Engineer: The target is a MarR family DNA-binding transcriptional regulator from Bacillota.

Target sequence: MPSSRKGASRKDEEKLTEHNTCDFENEFTMLQCKLVAEHNRFNVEGITSAQYNILDLLATNGAKTTRELADSIHTTLSAISKLTKKLIDKNMITQTRDTHDRRYMYHEITEQGHAFLQKAAISRHGIMNRIRDGLSDDELRQFANLCGKINQSLTGNME

Starting binder sequence: NDDDDDDDDEEVKIAQEKVNFMYAQEEMLEITAILYKSGAINEKQVIRLLNLLEKVKKEFEKAVQ

Structure prediction before any mutation:
């Protein structure tokens, strides 16, 4: 709707104070912290969010070495080896030595790993569903209106 | 019962925190996209939220190095 892009009058938006700007940024950041905590609590059949992410990377991108996985997550080879050990033990991935360069080990998702991803996807995405269910359409509109007021305040005078 | 060795390991804990943060970032981007598609925010406001997310990401990276 073209009218929505015009938003509230500039005078109304310029009445936001620095206190209101700090409150919004604090709440936005706090929401992010709460999302991190939700992922920290993720555990489906003994698999954490980090292990889920490894499965998802392999399902999407195909076989990966330990280094390629470590690069994708920005972590150490040691951490990846430890995280993948449980996935191997649960038959969700396999390790295969490179036939051309035997120094490299590739991880590949199994059919059981694929089945797990399908089963866990509801839990994995349920966090966003709870967020959407926790806010009404009016509350989402109010959130966006506040973002607009803060944005206008940061680009103009606060009067 | 697979014992909690992985959970106690410092490198594993840091890796898990990084993945958890990455997922939270993706969800904050999804929220931003929902607001934009609904017409509730404009392109300038999207850019400002993206800059805020990037600032938080840099602070997180400093905290876990």
């Amino acid at each position: 709707m073209p009218s929505s892009r015009k938003g509230a009058s500039r005078k109304d938006e310029e009445k936001l104070t620095e206190h209101n700007t700090c409150d919004f940024e604090n709440e936005f950041t706090m929401l992010q912290c709460k999302l991190v905590a939700e992922h920290n609590r993720f555990n489906v059949e003994g698999i954490t969010s980090a292990q889920y992410n490894i499965l998802d990377l392999l399902a999407t991108n195909g076989a990966k070495t330990t280094r390629e996985l470590a690069d994708s997550i920005h972590t150490t080879l040691s951490a990846i080896s430890k995280l993948t050990k449980k996935l191997i033990d649960k038959n969700m991935i396999t390790q295969t030595r490179d036939t051309h360069d035997r120094r490299y080990m590739y991880h590949e998702i199994t059919e059981q790993g694929h089945a797990f991803l399908q089963k866990a996807a509801i839990s994995r995405h349920g966090i966003m569903n709870r967020i959407r269910d926790g806010l009404s359409d009016d509350e989402l509109r109010q959130f966006a209106n506040l973002c607009g007021k803060i944005n206008q305040s940061l680009t103009g005078n606060m009067e | 019962n697979d014992d909690d060795d992985d959970d106690d390991d410092e490198e594993v804990k840091i890796a898990q925190e990084k993945v958890n943060f990455m997922y939270a970032q993706e969800e904050m981007l999804e929220i931003t996209a929902i607001l934009y598609k609904s017409g509730a925010i404009n392109e300038k406001q999207v850019i400002r939220l993206l800059n805020l997310l990037e600032k938080v990401k840099k602070e997180f990276e400093k905290a876990v190095q």

Analyst: All structures and outcomes here are computed predictions about the binding interface, not measurements.

Engineer: Would K58→D in the binder tighten or loosen its grip on the target?

Analyst: Neither, the prediction suggests. Position 58, on helix 2, makes no lasting target contact with either charge, so the starting design remains the current lead.

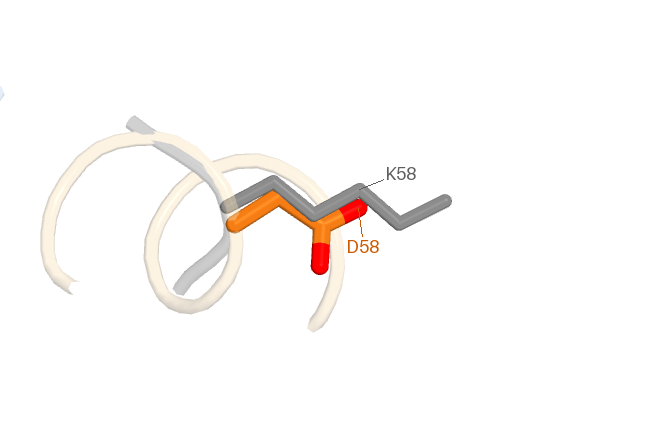
K58→D, with the old side chain gray and the new one orange; target residues, blue in close-ups, are too distant to appear here. Throughout, dashed lines are the polar contacts of just the one model drawn; a bond that most other predictions lack is treated as absent in the text.

Engineer: Explain briefly how V12→A changes binding.

Analyst: It sharply erodes predicted binding and is dropped. V12, on helix 1, rests against target K82 and L83, and with alanine the binder cannot be placed reliably. A lone methyl group is probably too small for that patch.

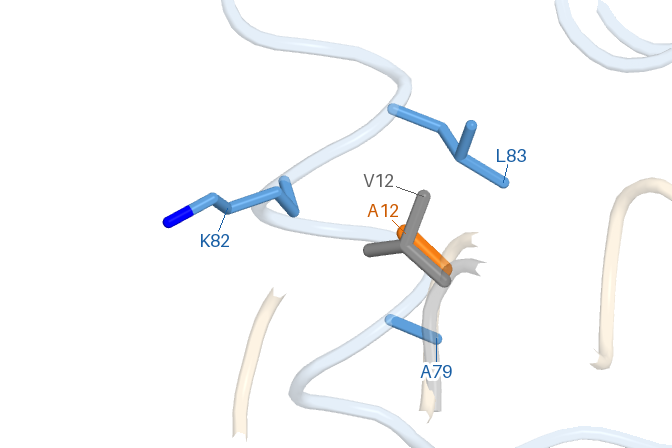
V12→A beside target A79, K82 and L83.

Engineer: Tell me what I34→M/S38→A does to affinity.

Analyst: It raises predicted affinity, making this candidate the current lead. Neither helix 1 position had a steady contact, and now only M34 grazes target R132. The contacts explain little. Both new residues favor helices, which may help, but neither can be credited alone.

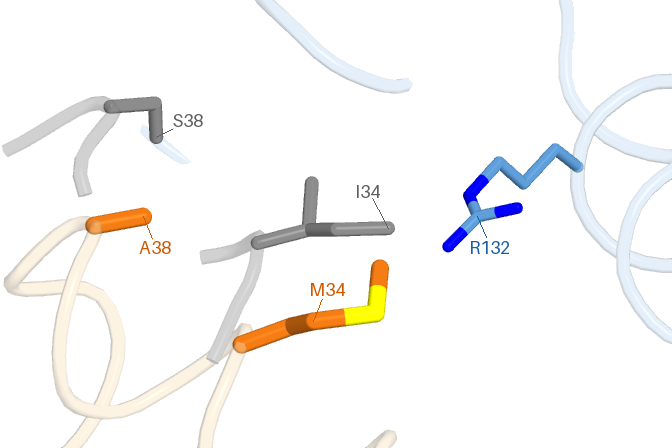
I34→M/S38→A with target R132.

Engineer: Tag E27→S/E30→M as better, worse or a tie.

Analyst: Worse, by a wide predicted margin, so both glutamates stay. On helix 1, E27 hydrogen-bonds to target H39 and forms a salt bridge with target R124, and both glutamates lie against target M128. The candidate has no dependable bound arrangement. Losing acidic groups near target arginines may be why, though the two effects cannot be separated.

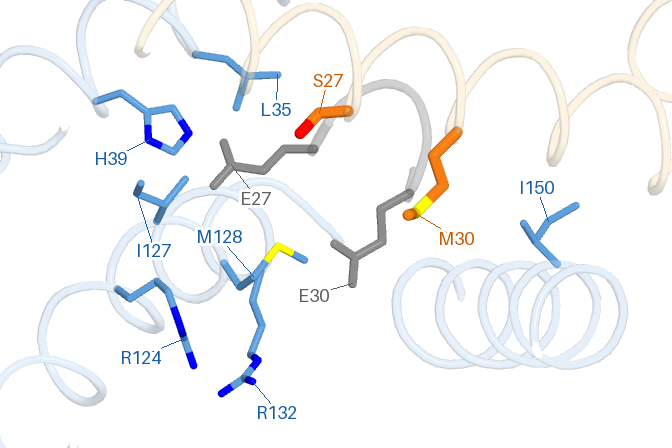
E27→S/E30→M among target residues including H39, R124, M128 and R132.

Engineer: Does L49→E disrupt association with the target?

Analyst: Yes, modelled association weakens, so leucine stays. On helix 2, L49 sits against target F24 and F28. Glutamate still reaches both rings, but brings its negative charge close to target E25. Repulsion and a poorer match to the aromatic surface are likely costs.

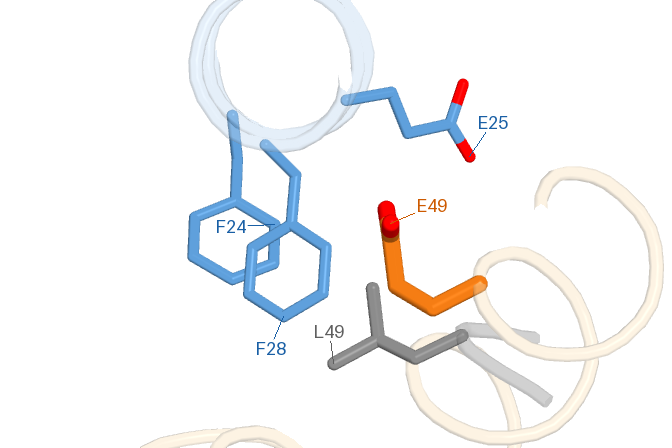
L49→E with target F24, E25 and F28.

Engineer: Would M34→R tighten or loosen the grip?

Analyst: Loosen it greatly, by prediction, so M34 is kept. Where methionine only brushes target R132, arginine sets one positive charge near another, and they presumably repel.

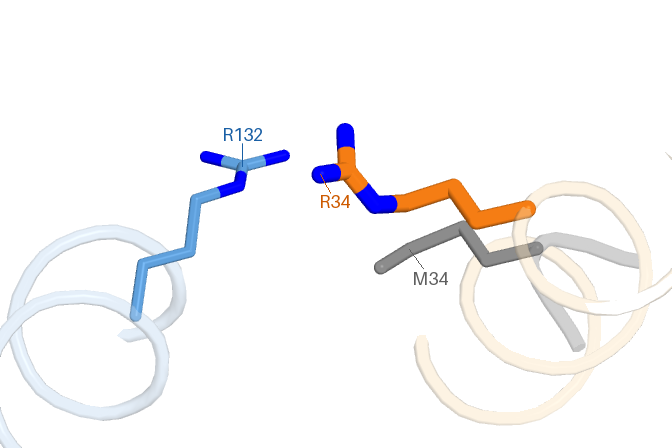
M34→R beside target R132.

Engineer: How does V56→R change binding?

Analyst: It boosts predicted binding and becomes the current lead. On helix 2, valine hardly reaches target Q32, whereas arginine hydrogen-bonds to it and leans on target T29. Binder Q25 also gains a hydrogen bond to that glutamine. The longer side chain seems to close a gap.

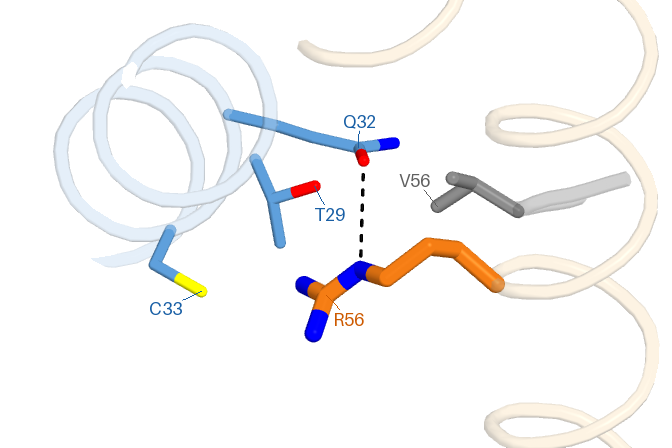
V56→R with target T29, Q32 and C33.

Engineer: What does M28→I do to affinity?

Analyst: It lowers computed affinity steeply and is discarded. M28, on helix 1, nestles among target F28, L31, Q32 and L35. Isoleucine loses touch with target Q32, and the hydrogen bond from binder Q25 goes too. Although hydrophobic, this shorter, branched side chain probably fits less well than flexible methionine.

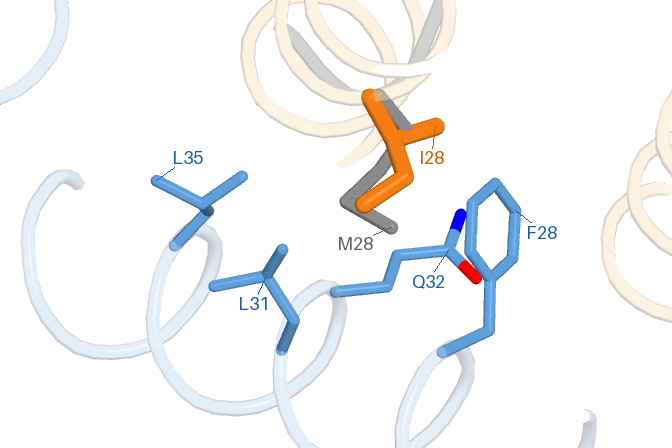
M28→I amid target F28, L31, Q32 and L35.

Engineer: Is N20→V better, worse or a tie?

Analyst: Better in the prediction, and now the current lead. On helix 1, N20 touches target H39 and N40 and hydrogen-bonds to target N40 and S49. Valine gives up those bonds but keeps the packing and adds target V36. Binder Q16 also shifts its hydrogen bond from target T48 to the backbone of target A50. Nonpolar contact may be worth more here than bonds that water could equally supply.

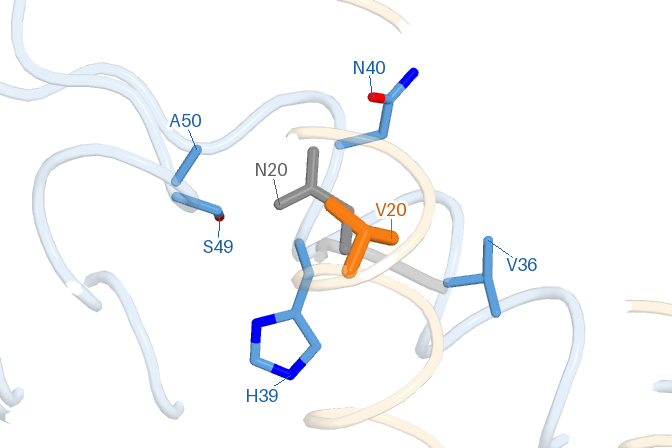
N20→V with target V36, H39, N40, S49 and A50.

Engineer: Does Y23→Q/R56→L disrupt association?

Analyst: No, expected association is about the same, and the current lead stands. On helix 1, Y23 contacts target H39 and R124 and hydrogen-bonds to target N53; glutamine keeps only H39. Binder L56 still meets target T29, without the bond to target Q32. Gains elsewhere, including a salt bridge from binder E11 to target K82, may offset the losses.

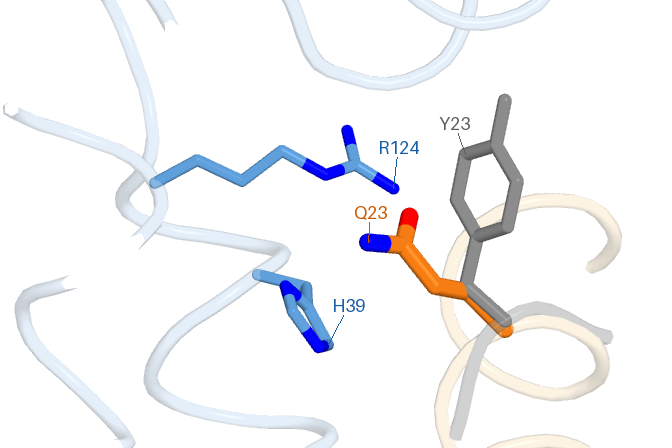
Y23→Q with target H39 and R124.

Engineer: Would M28→H make the grip tighter or looser?

Analyst: Far looser, as modelled, so methionine stays. Histidine touches the same target residues and even hydrogen-bonds to the backbone of target F28, so lost contacts do not explain it. A rigid, polar ring may be costly to bury in this mostly hydrophobic pocket.

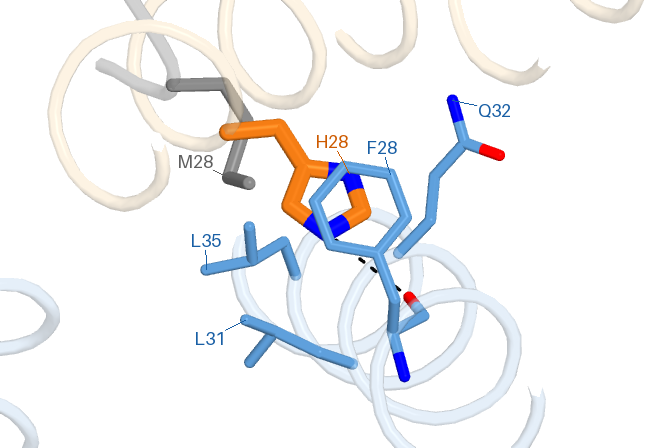
M28→H amid target F28, L31, Q32 and L35.

Engineer: Explain how I41→Y/L53→N changes binding.

Analyst: It erodes predicted binding severely, and neither substitution is kept. In the binder's loop, Y41 reaches target F24 and A144, where isoleucine had no stable contact. On helix 2, L53 packs against target F28, but asparagine only skims target F28 and Q32. Binder Q25 also loses its hydrogen bond. Reduced hydrophobic packing is a plausible cause, though the bulky tyrosine could contribute.

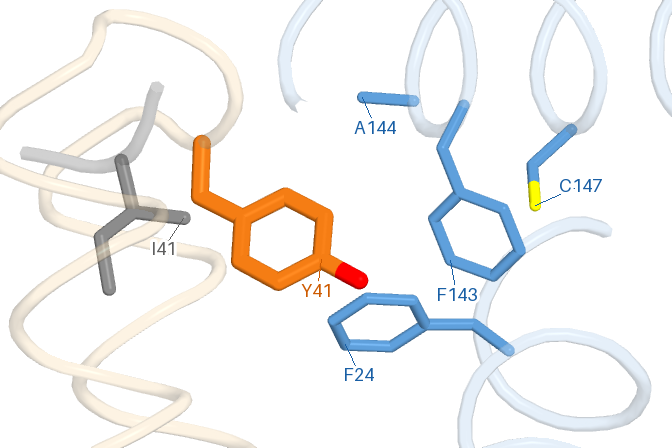
I41→Y with target F24, F143, A144 and C147.

Engineer: Tell me how A40→E/R56→N affects affinity.

Analyst: Predicted affinity is essentially unchanged, so the pair is not adopted. Loop position 40 touches target A144 either way. Binder N56 hydrogen-bonds to target T29 and Q32, the partners arginine had, which may let it stand in.

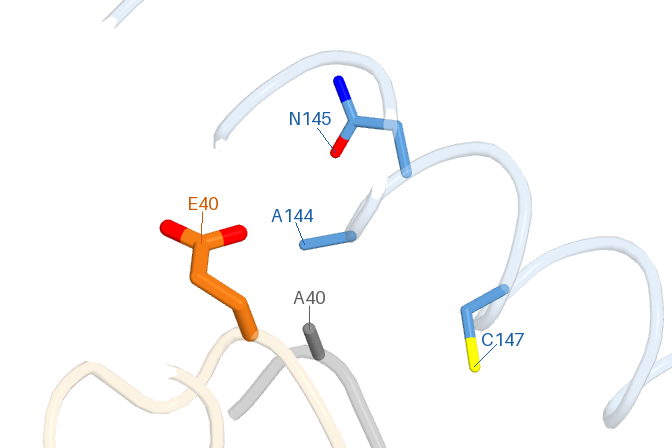
A40→E near target A144, N145 and C147.

Engineer: Better, worse or a tie for L35→I?

Analyst: A predicted tie, so leucine remains. Binder L35, on helix 1, lies against target F143 and C147, while isoleucine just grazes target L140. The contacts do not show why that loss is tolerated.

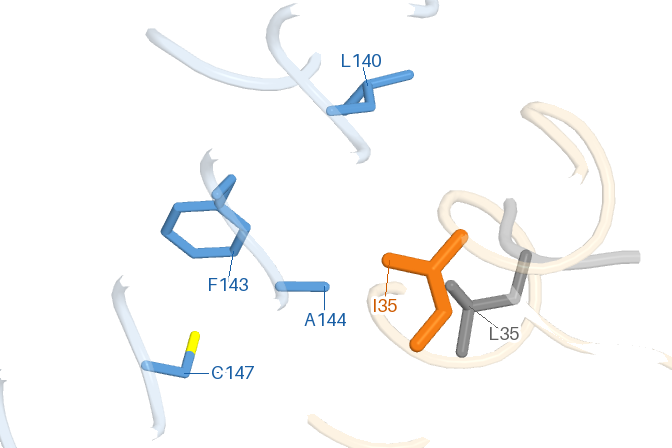
L35→I with target L140, F143, A144 and C147.

Engineer: Does E11→W disrupt association?

Analyst: No, computed association hardly moves, and the current lead holds. Early in helix 1, E11 touches and hydrogen-bonds to target T76. Tryptophan still touches it, and a backbone hydrogen bond to target T75 may compensate for the one lost.

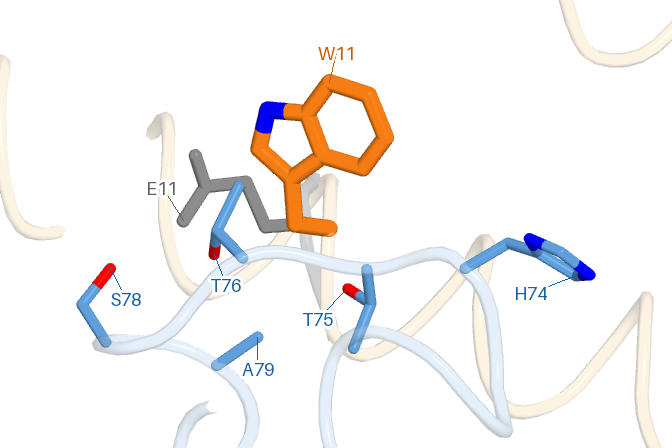
E11→W with target H74, T75, T76, S78 and A79.

Engineer: Would A38→V tighten or loosen the hold?

Analyst: Neither is expected, so alanine stays. A38 only brushes target A144, and valine has no persistent partner, suggesting a peripheral position.

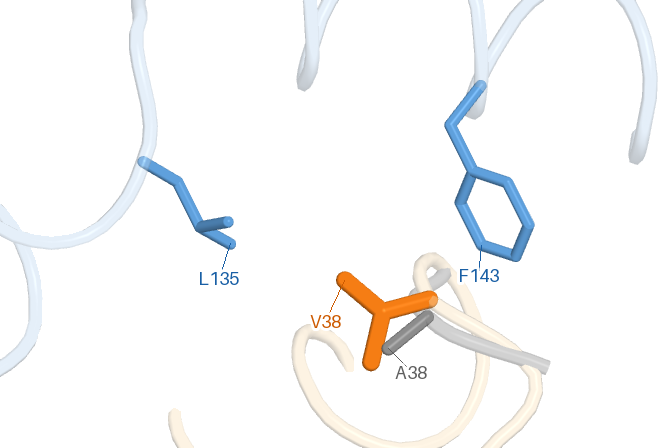
A38→V near target L135 and F143.

Engineer: Briefly, how does E11→D change binding?

Analyst: It leaves modelled binding much as it is, and E11 is retained. Aspartate preserves the packing and hydrogen bond with target T76 and also meets target A79, so the shorter acid apparently suffices.

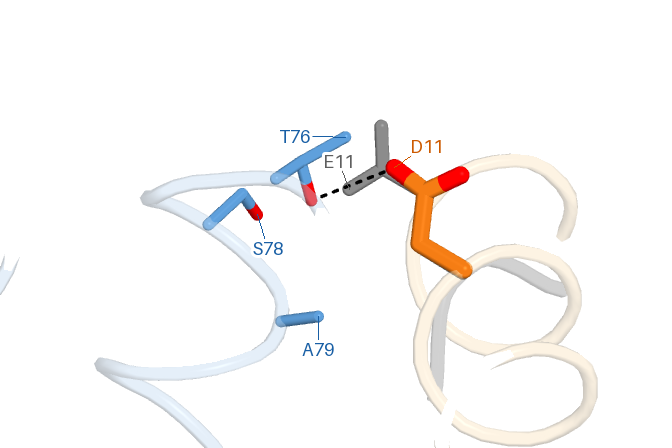
E11→D with target T76, S78 and A79.

Engineer: What does Q16→W/A40→V do to affinity?

Analyst: It lowers predicted affinity a great deal and is set aside. On helix 1, Q16 hydrogen-bonds to the backbone of target A50, whereas tryptophan makes only glancing contacts around that site. Binder V40 loses target A144, and binder Q25 loses its bond to target Q32. The large ring may fit poorly, but either substitution could be responsible.

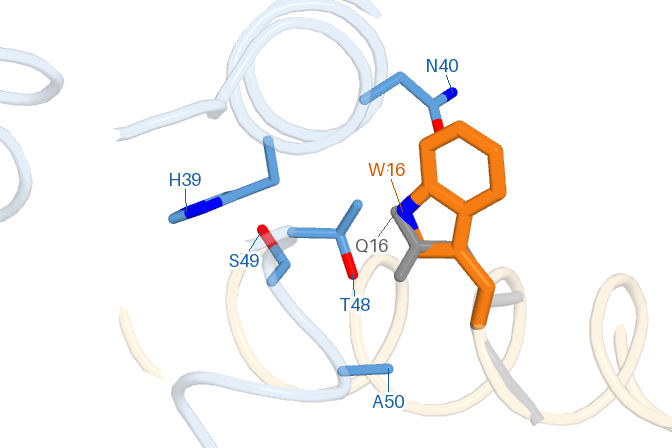
Q16→W with target H39, N40, T48, S49 and A50.

Engineer: Which design is best overall?

Analyst: The one carrying N20→V/I34→M/S38→A/V56→R. It is predicted to bind far better than the start, with a confidently modelled interface.

Final sequence: NDDDDDDDDEEVKIAQEKVVFMYAQEEMLEITAMLYKAGAINEKQVIRLLNLLEKRKKEFEKAVQ

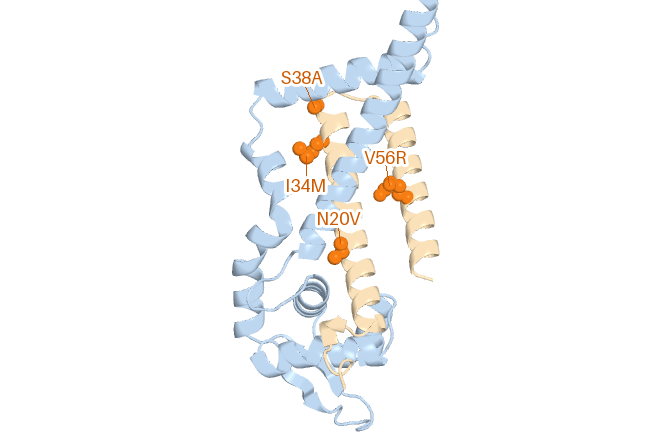
The final complex, with the target pale blue, the binder pale orange and side chains that differ from the start as orange spheres.

Engineer: What does this target want from a binder?

Analyst: The predictions favor well-fitted hydrophobic side chains along helix 1: V12 against target K82 and L83, V20 against target V36, and flexible M28 among target F28, L31, Q32 and L35. On helix 2, they favor leucine at 49 against target F24 and F28, and a residue at 56 that reaches target T29. Arginine improves on valine there, while leucine and asparagine tie with it within paired substitutions.

They also support keeping binder Q16 for its backbone hydrogen bond, acidic E27 and E30 near target H39 and R132, and hydrophobic L53 on target F28, though that evidence comes only from pairs. Binder positions 11, 35, 38 and 58 tolerate the alternatives tried.

They disfavor shrinking binder V12, replacing binder M28 with isoleucine or histidine, and placing like charges beside target E25 or R132.